Changing a minibinder against a HAD family hydrolase

The target was a HAD family hydrolase from Bacillales: MIKQPFQAEKTQFEQVREFHQAFNCPAPEVPTELSDKLSMNRASFILEEVIELLYATAGDKERFDRFFAELILNAEKTYDKQLKKPFPDNKLIGQIDAFTDILYFANGGFVETGIIPDKIFNLVHKANMGKIFPDGEPHYNEVGKVVKPDNWENDHAPEPKILIEANNQIELGAKRFE

The starting binder was a 76-residue minibinder: NAFLQEKIRELRPLSEEAKRALNEAEEAGASDKKITAALLRVIDLVRTTRSYKNQAEREGDTESAAGFQELLDILL

Folding the sequences together gives this model.
Amino acid sequence: MIKQPFQAEKTQFEQVREFHQAFNCPAPEVPTELSDKLSMNRASFILEEVIELLYATAGDKERFDRFFAELILNAEKTYDKQLKKPFPDNKLIGQIDAFTDILYFANGGFVETGIIPDKIFNLVHKANMGKIFPDGEPHYNEVGKVVKPDNWENDHAPEPKILIEANNQIELGAKRFE
Amino acid sequence: NAFLQEKIRELRPLSEEAKRALNEAEEAGASDKKITAALLRVIDLVRTTRSYKNQAEREGDTESAAGFQELLDILL
Repeated sequence: MIKQPFQAEKTQFEQVREFHQAFNCPAPEVPTELSDKLSMNRASFILEEVIELLYATAGDKERFDRFFAELILNAEKTYDKQLKKPFPDNKLIGQIDAFTDILYFANGGFVETGIIPDKIFNLVHKANMGKIFPDGEPHYNEVGKVVKPDNWENDHAPEPKILIEANNQIELGAKRFE
Repeated sequence: NAFLQEKIRELRPLSEEAKRALNEAEEAGASDKKITAALLRVIDLVRTTRSYKNQAEREGDTESAAGFQELLDILL
């Protein structure tokens, strides 16, 4: 009798959880609302990537300044809209609703480019996991930031690998959906 | 509050003008610099108006708070 595993490859959540565990980041085993500090840190990380998207799109400082001003006005608008609504009764549910929408919108961005993100995400995950030193441990500098092992750029840097995958998708075009 | 009501009267034409100028600049395809300046003017008015709305709310002046919200609705 043929046994068929029902186990899929690691989901994006499982990959990021692997990273959190390896680098001593929070990874609670039961559903737990984020603290103010963790919420603000996570929001700031996501905002940095939003600004980098606009930077890449703008191509010069005058256009980037315009995009940034537009982003700030949209933030003011969203703040005003949120204050017209009651705060959620359940903080954890409100947090997961927000994360779910952020994830959906990021995938909307990939759909609009026509890029399939799954392999690219895995390349980024492997690059992050490649920061583990040969001794099997992460290392940190004096300010608590992760230090890269000496071989990391040559072996794990994701940007050249992402370029190869993106070019492969461009070459294949619509055949990727067949 | 007479002070806050006077601020609503002062800010209304500025808010209408700033929003119109932004919309006109965008529709005309004005330079990025000109559109940025128009955006920053609207943002400054939003922040000023919100500050006065918060003051009205702290003072229990619901009529003034509603007046400032109308200005925010114009700007946003």

The site was a mostly helical stretch of the target, from Asp60 to Lys84. Its hydrophobic middle, formed by Ala69, Ile72 and Leu73, lay between charged ends, with Glu62, Arg63 and Arg66 on one side and Glu76, Lys77, Asp80 and Lys84 on the other. The binder's second helix ran along this stretch, while its third helix and terminal Leu76 met the end around target Asp80.

All structures and shifts in binding described here were computed, not measured. Each variant was made from the best design so far, called the reference, and compared with it. Every change was in the binder.

What Asp32Tyr produced was weaker predicted binding. Asp32, in the second helix, had rested against target Glu62, Arg63 and Arg66, forming salt bridges with the arginines. Tyrosine kept those neighbours and hydrogen-bonded to Arg63, but had no charge to pair with. Its large ring may have suited this polar spot less well than a compact side chain.

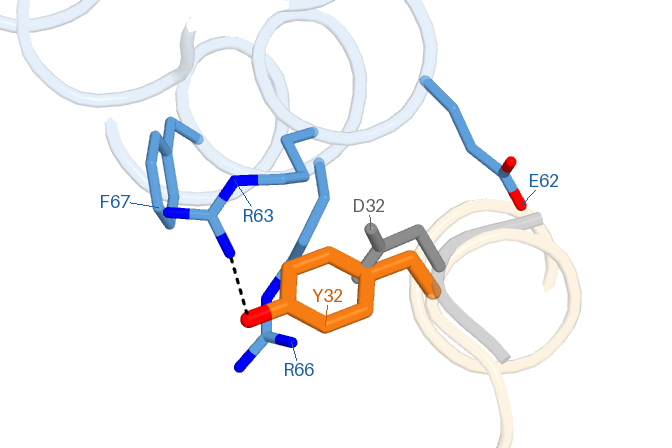
Asp32Tyr, with the old side chain in gray, the new one in orange, and target Glu62, Arg63, Arg66 and Phe67 in blue. In every panel, a dashed line is a polar contact in that particular model; some don't hold up in repeat predictions, and the text doesn't count them.

Lys33Leu with Leu76Ala was expected to lower affinity greatly. Binder Lys33 had touched target Glu62, while binder Leu76 had lain against target Glu76, Lys77 and Asp80. The variant could not be placed reliably on the target. Disturbing both ends of the interface may have been too much, but neither change could be singled out.

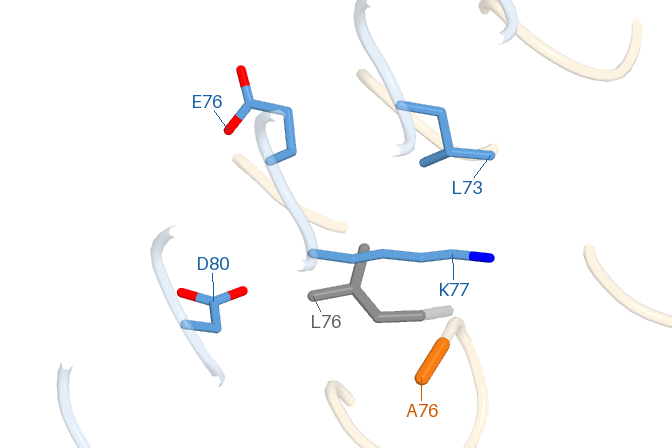
Binder Leu76Ala beside target Leu73, Glu76, Lys77 and Asp80.

For Leu40His with Val46Lys, predicted affinity was severely compromised. In the second helix, Leu40 had only grazed target Ala69, and Val46 had sat against target Glu76. No dependable bound structure emerged, so there was no evidence that the new lysine paired with that glutamate. Making the helix less hydrophobic was one possible cause.

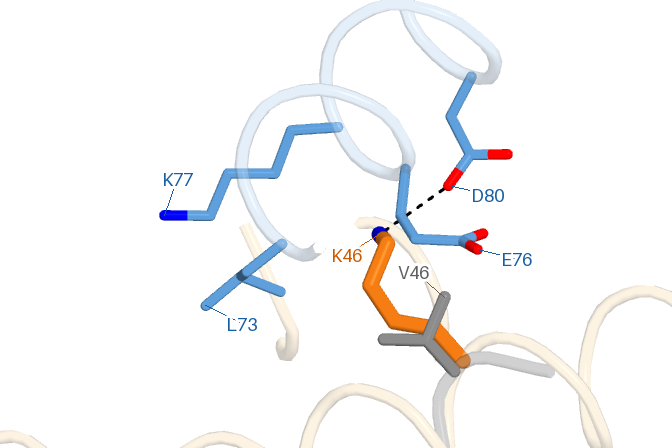
Val46Lys with target Leu73, Glu76, Lys77 and Asp80.

For the Arg41Tyr variant, the modelled strength of binding grew. Position 41 lay in the second helix, but neither arginine nor tyrosine made lasting contact with the target, so the contacts did not explain the gain. Tyr41 was carried forward in the new reference.

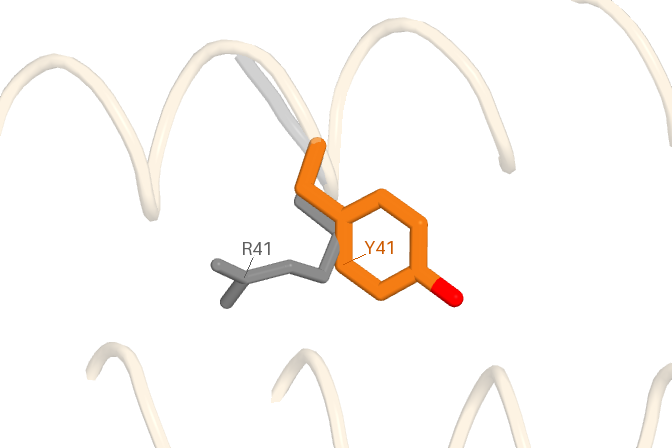
Arg41Tyr, with no target residue near enough to be drawn.

The computed outcome of Val42Gln with Arg47Lys was a loss of affinity. Glutamine still touched target Leu73, as valine had. Arg47, however, had formed a salt bridge with target Glu76, which the shorter lysine scarcely reached. Keeping a charge need not keep an ion pair, and this was a plausible cause, although the polar glutamine may also have contributed.

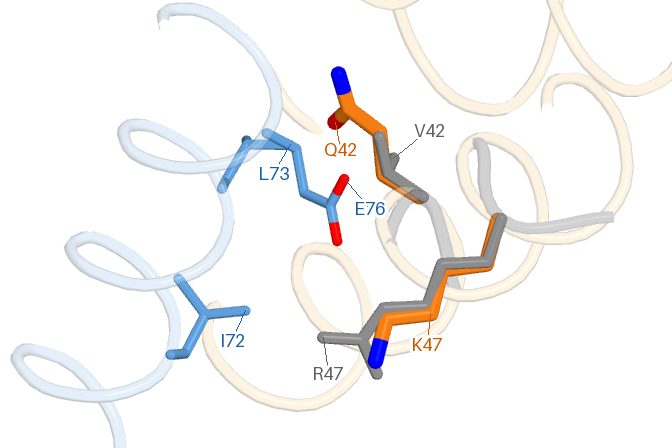
Arg47Lys and Val42Gln near target Ile72, Leu73 and Glu76.

Asp32Ile and Ile35Leu together produced much weaker predicted binding. Ile32 stayed against target Glu62, Arg63 and Arg66 without the salt bridges, and Leu35 still met Arg66. Binder Ile43 gained contact with target Ala69, but binder Thr36 lost its hydrogen bond to the backbone of target Arg66. A nonpolar group among charges, a shift in the helix's seating, or both may have been responsible.

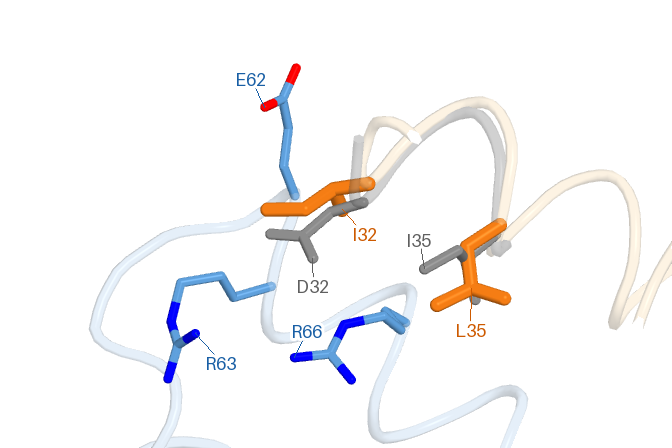
Asp32Ile and Ile35Leu beside target Glu62, Arg63 and Arg66.

Lys33Arg with Leu39Ile was expected to raise affinity. In the reference, Lys33 both leaned on target Glu62 and formed a salt bridge with it, and arginine kept the bridge. Leu39 had covered target Ala69 and Glu70, whereas isoleucine also reached Leu73, which binder Val42 no longer touched. Branching nearer the backbone may have fitted this patch better, though the gain belonged to the pair. Both changes joined Tyr41 in the reference.

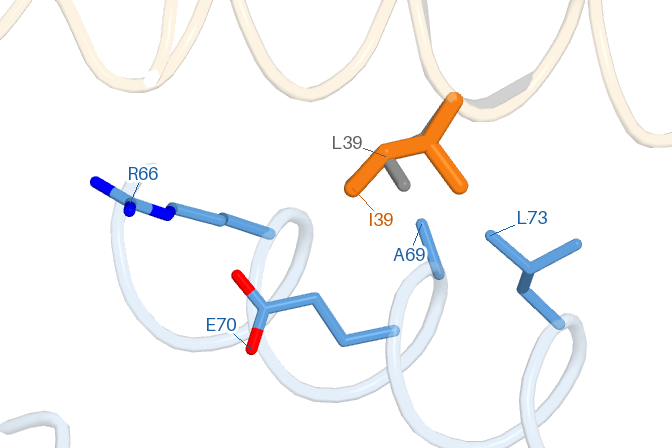
Leu39Ile among target Arg66, Ala69, Glu70 and Leu73.

With Arg33Lys and Ile39Ala, modelled affinity was heavily compromised. Lysine still paired with target Glu62, but alanine only brushed Ala69 and gave up Glu70 and Leu73. Binder Asp32 also lost its salt bridge to target Arg63. Since earlier references had carried Lys33, the missing hydrophobic bulk at position 39 was the likelier cause of so large a drop.

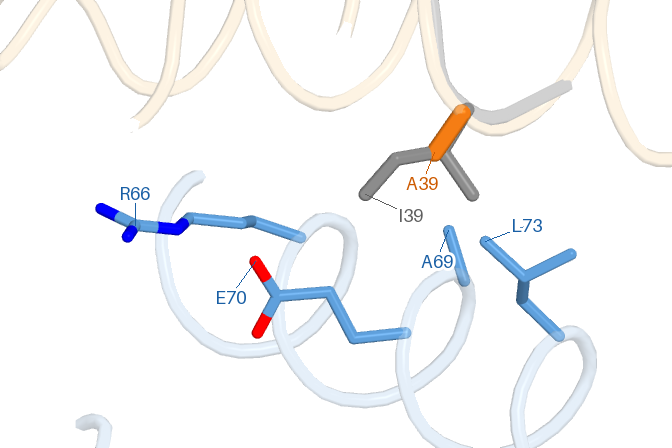
Ile39Ala with target Arg66, Ala69, Glu70 and Leu73.

For the Ile39Tyr variant, the predicted strength of binding shrank. Tyrosine met target Ala69, Glu70 and Leu73, just as isoleucine had, and binder Val42 regained Leu73. The contacts alone did not account for the loss. A flat ring with a hydroxyl may simply have fitted less snugly than a compact aliphatic group.

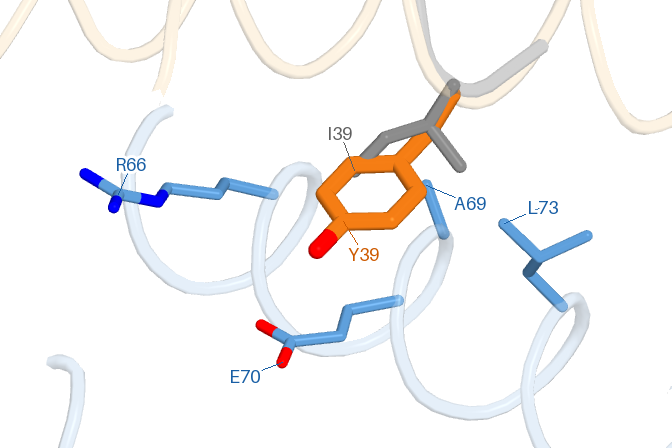
Ile39Tyr beside target Arg66, Ala69, Glu70 and Leu73.

The outcome of Asp32Val with Val46Met was a large loss in computed binding. The pair removed the carboxylate that had engaged target Arg63 and Arg66 and lengthened the side chain that had faced target Glu76. The bound arrangement was too uncertain to show new contacts or to divide the blame.

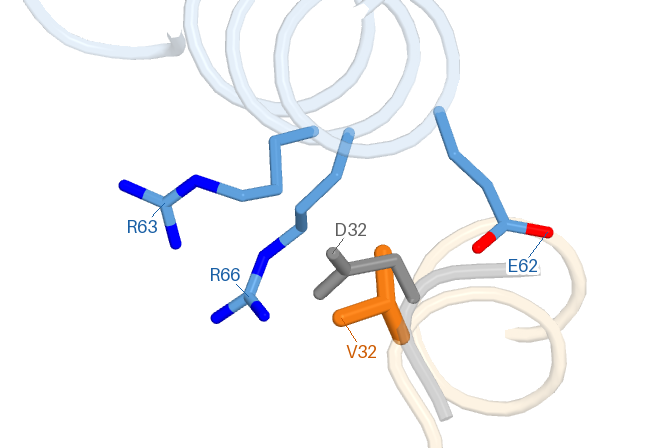
Asp32Val near target Glu62, Arg63 and Arg66.

What Ile39Glu produced was far weaker modelled binding. Glutamate still touched target Ala69 and Glu70, but it left Leu73 and brought a negative charge close to that of Glu70. The salt bridge from binder Asp32 to target Arg63 disappeared too. Repulsion, along with the cost of drawing a charged group out of water onto a hydrophobic patch, probably lay behind the result.

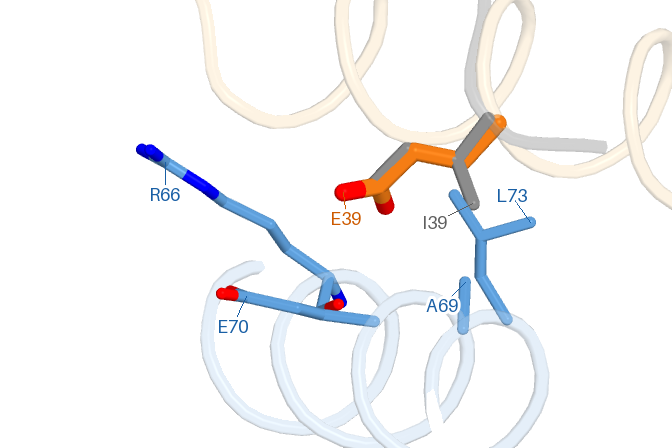
Ile39Glu among target Arg66, Ala69, Glu70 and Leu73.

Asp32Asn was expected to leave affinity about intact. Asparagine stayed against target Glu62, Arg63 and Arg66, trading the salt bridges for a hydrogen bond to Arg66 and removing a like charge near target Asp60. Binder Arg33 also settled against Glu62. Set beside the tyrosine result, this suggested that small size and polarity mattered more here than charge itself. The reference kept Asp32.

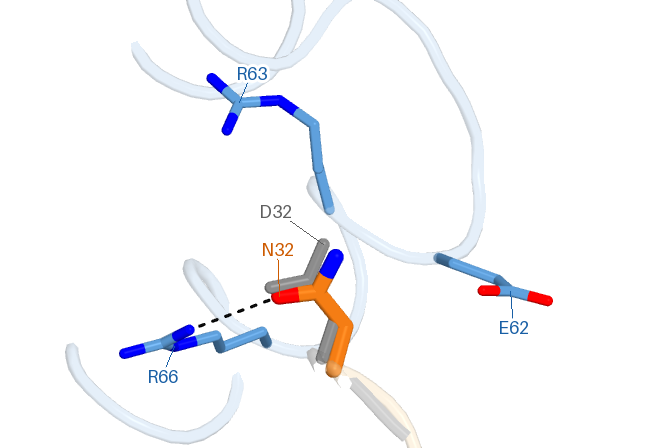
Asp32Asn with target Glu62, Arg63 and Arg66.

For Arg33Lys with Leu72Asn, predicted affinity was compromised. This time lysine made no stable contact, so the salt bridge to target Glu62 was lost. In the third helix, Asn72 hydrogen-bonded to target Asp80, which leucine had hardly touched. Asp80 also gained a salt bridge from binder Arg50 but lost its hydrogen bond from binder Gln69. The new polar contacts apparently did not repay what the two changes cost.

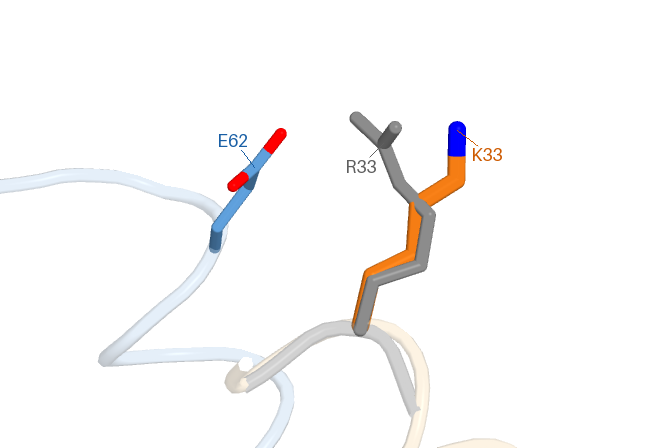
Arg33Lys and target Glu62.

For the variant with Ile35Asp and Ile43Tyr, the computed strength of binding shrank sharply. Ile35 had rested on target Arg66, and Ile43 on target Ile72 and Leu73. No trustworthy placement was found for the variant. Aspartate may have sacrificed useful nonpolar contact, and tyrosine may have crowded the middle of the site, but their effects could not be separated.

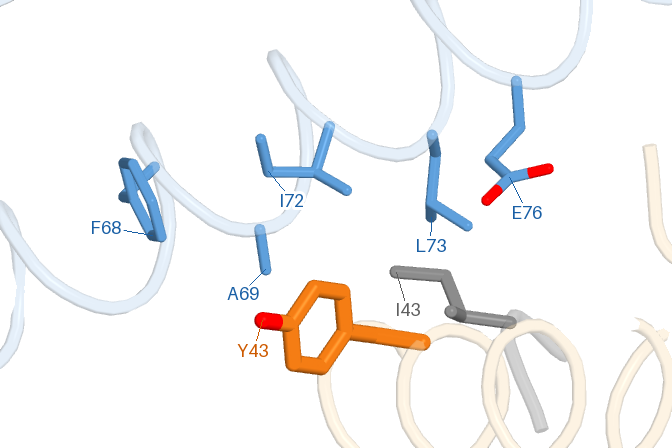
Ile43Tyr with target Phe68, Ala69, Ile72, Leu73 and Glu76.

The predicted outcome of Ile43Val was essentially no difference in binding. Valine, a carbon smaller but similarly branched, still met target Ile72 and Leu73, and binder Leu40 now lay against target Ala69. The position seemed to tolerate a small trim that preserved its hydrophobic character. Ile43 stayed in the reference.

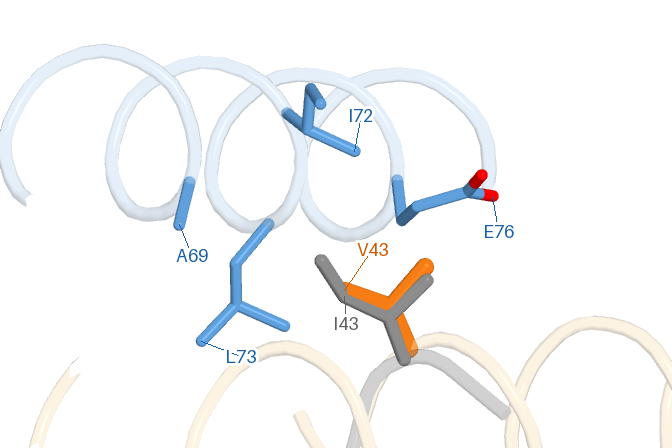
Ile43Val beside target Ala69, Ile72, Leu73 and Glu76.

Arg50Val produced much weaker predicted binding. From the second helix, Arg50 had formed a salt bridge with target Glu76, hydrogen-bonded to its backbone and lain against target Tyr79. Valine kept none of this, and the distant bridge from binder Asp32 to target Arg63 also went. As a lone change, it pointed to arginine's reach and charged tip as an anchor for this end of the helix.

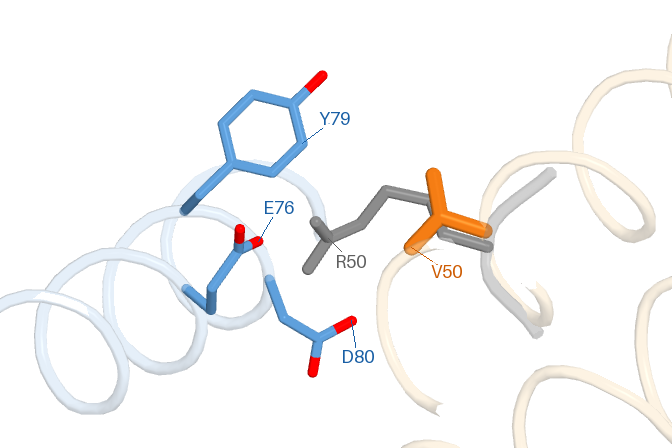
Arg50Val near target Glu76, Tyr79 and Asp80.

Ile39Leu with Arg47Trp was expected to lower affinity. Leucine lost contact with target Leu73, and tryptophan replaced the salt bridge to target Glu76 with a hydrogen bond. Binder Leu76 also lost its backbone hydrogen bond to target Lys77. Binder Thr36, Val42 and Ile43 picked up target Asp65, Leu73 and Ala69 respectively, but this apparently did not compensate. Either change could have contributed.

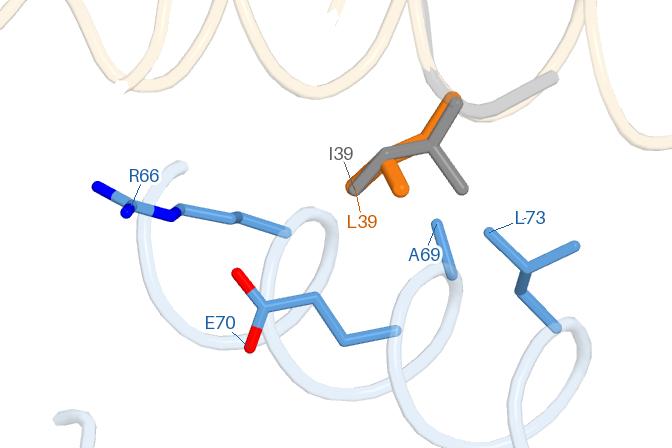
Ile39Leu with target Arg66, Ala69, Glu70 and Leu73.

With Asp32Tyr and Arg50Val, modelled affinity was severely compromised. The original residues had formed salt bridges at opposite ends of the site, Asp32 with target Arg63 and Arg66, and Arg50 with target Glu76. Each change had been unfavorable alone, and together they left the binder's position unresolved, perhaps because both ends of the helix had loosened.

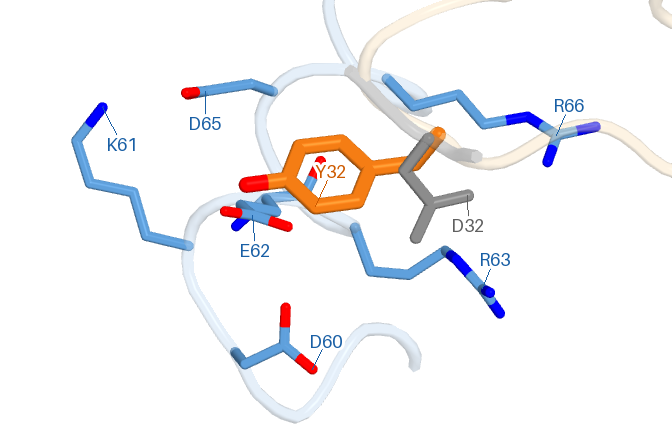
Asp32Tyr, laid onto the earlier design's pose, with target Asp60, Lys61, Glu62, Arg63, Asp65 and Arg66.

The best design overall carried Lys33Arg, Leu39Ile and Arg41Tyr. It was predicted to bind better than the starting binder, and its interface was modelled with confidence.

Its sequence was: NAFLQEKIRELRPLSEEAKRALNEAEEAGASDRKITAAILYVIDLVRTTRSYKNQAEREGDTESAAGFQELLDILL

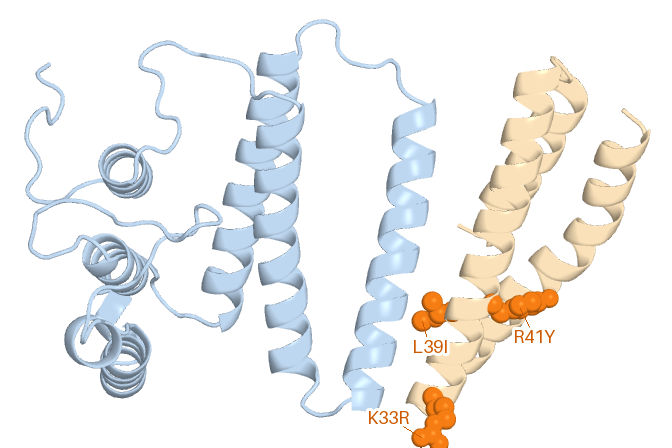
The whole final complex, with the target in pale blue, the binder in pale orange, and the side chains that differ from the start as orange spheres.

The predictions favored a binder helix with a hydrophobic middle and polar ends. In the middle, they preferred isoleucine at binder position 39, against target Ala69, Glu70 and Leu73, and accepted isoleucine or valine at 43, against target Ile72 and Leu73. At one end they favored a small polar residue at 32, aspartate or asparagine, beside target Arg63 and Arg66. At the other they strongly favored arginine over valine at 50, reaching target Glu76 and Tyr79. Arginines at 33 and 47, paired with target Glu62 and Glu76, also appeared useful, as did binder Ile35, Val46 and Leu76, but these were tested only in paired changes. Tyrosine at 41 was favored without any lasting target contact.

The predictions argued against tyrosine at 32 or 39, a negative charge at 39 and a short nonpolar residue at 50. Less directly, the paired changes warned against aliphatic residues at 32, alanine at 39, and polar or charged replacements along the hydrophobic face of the second helix.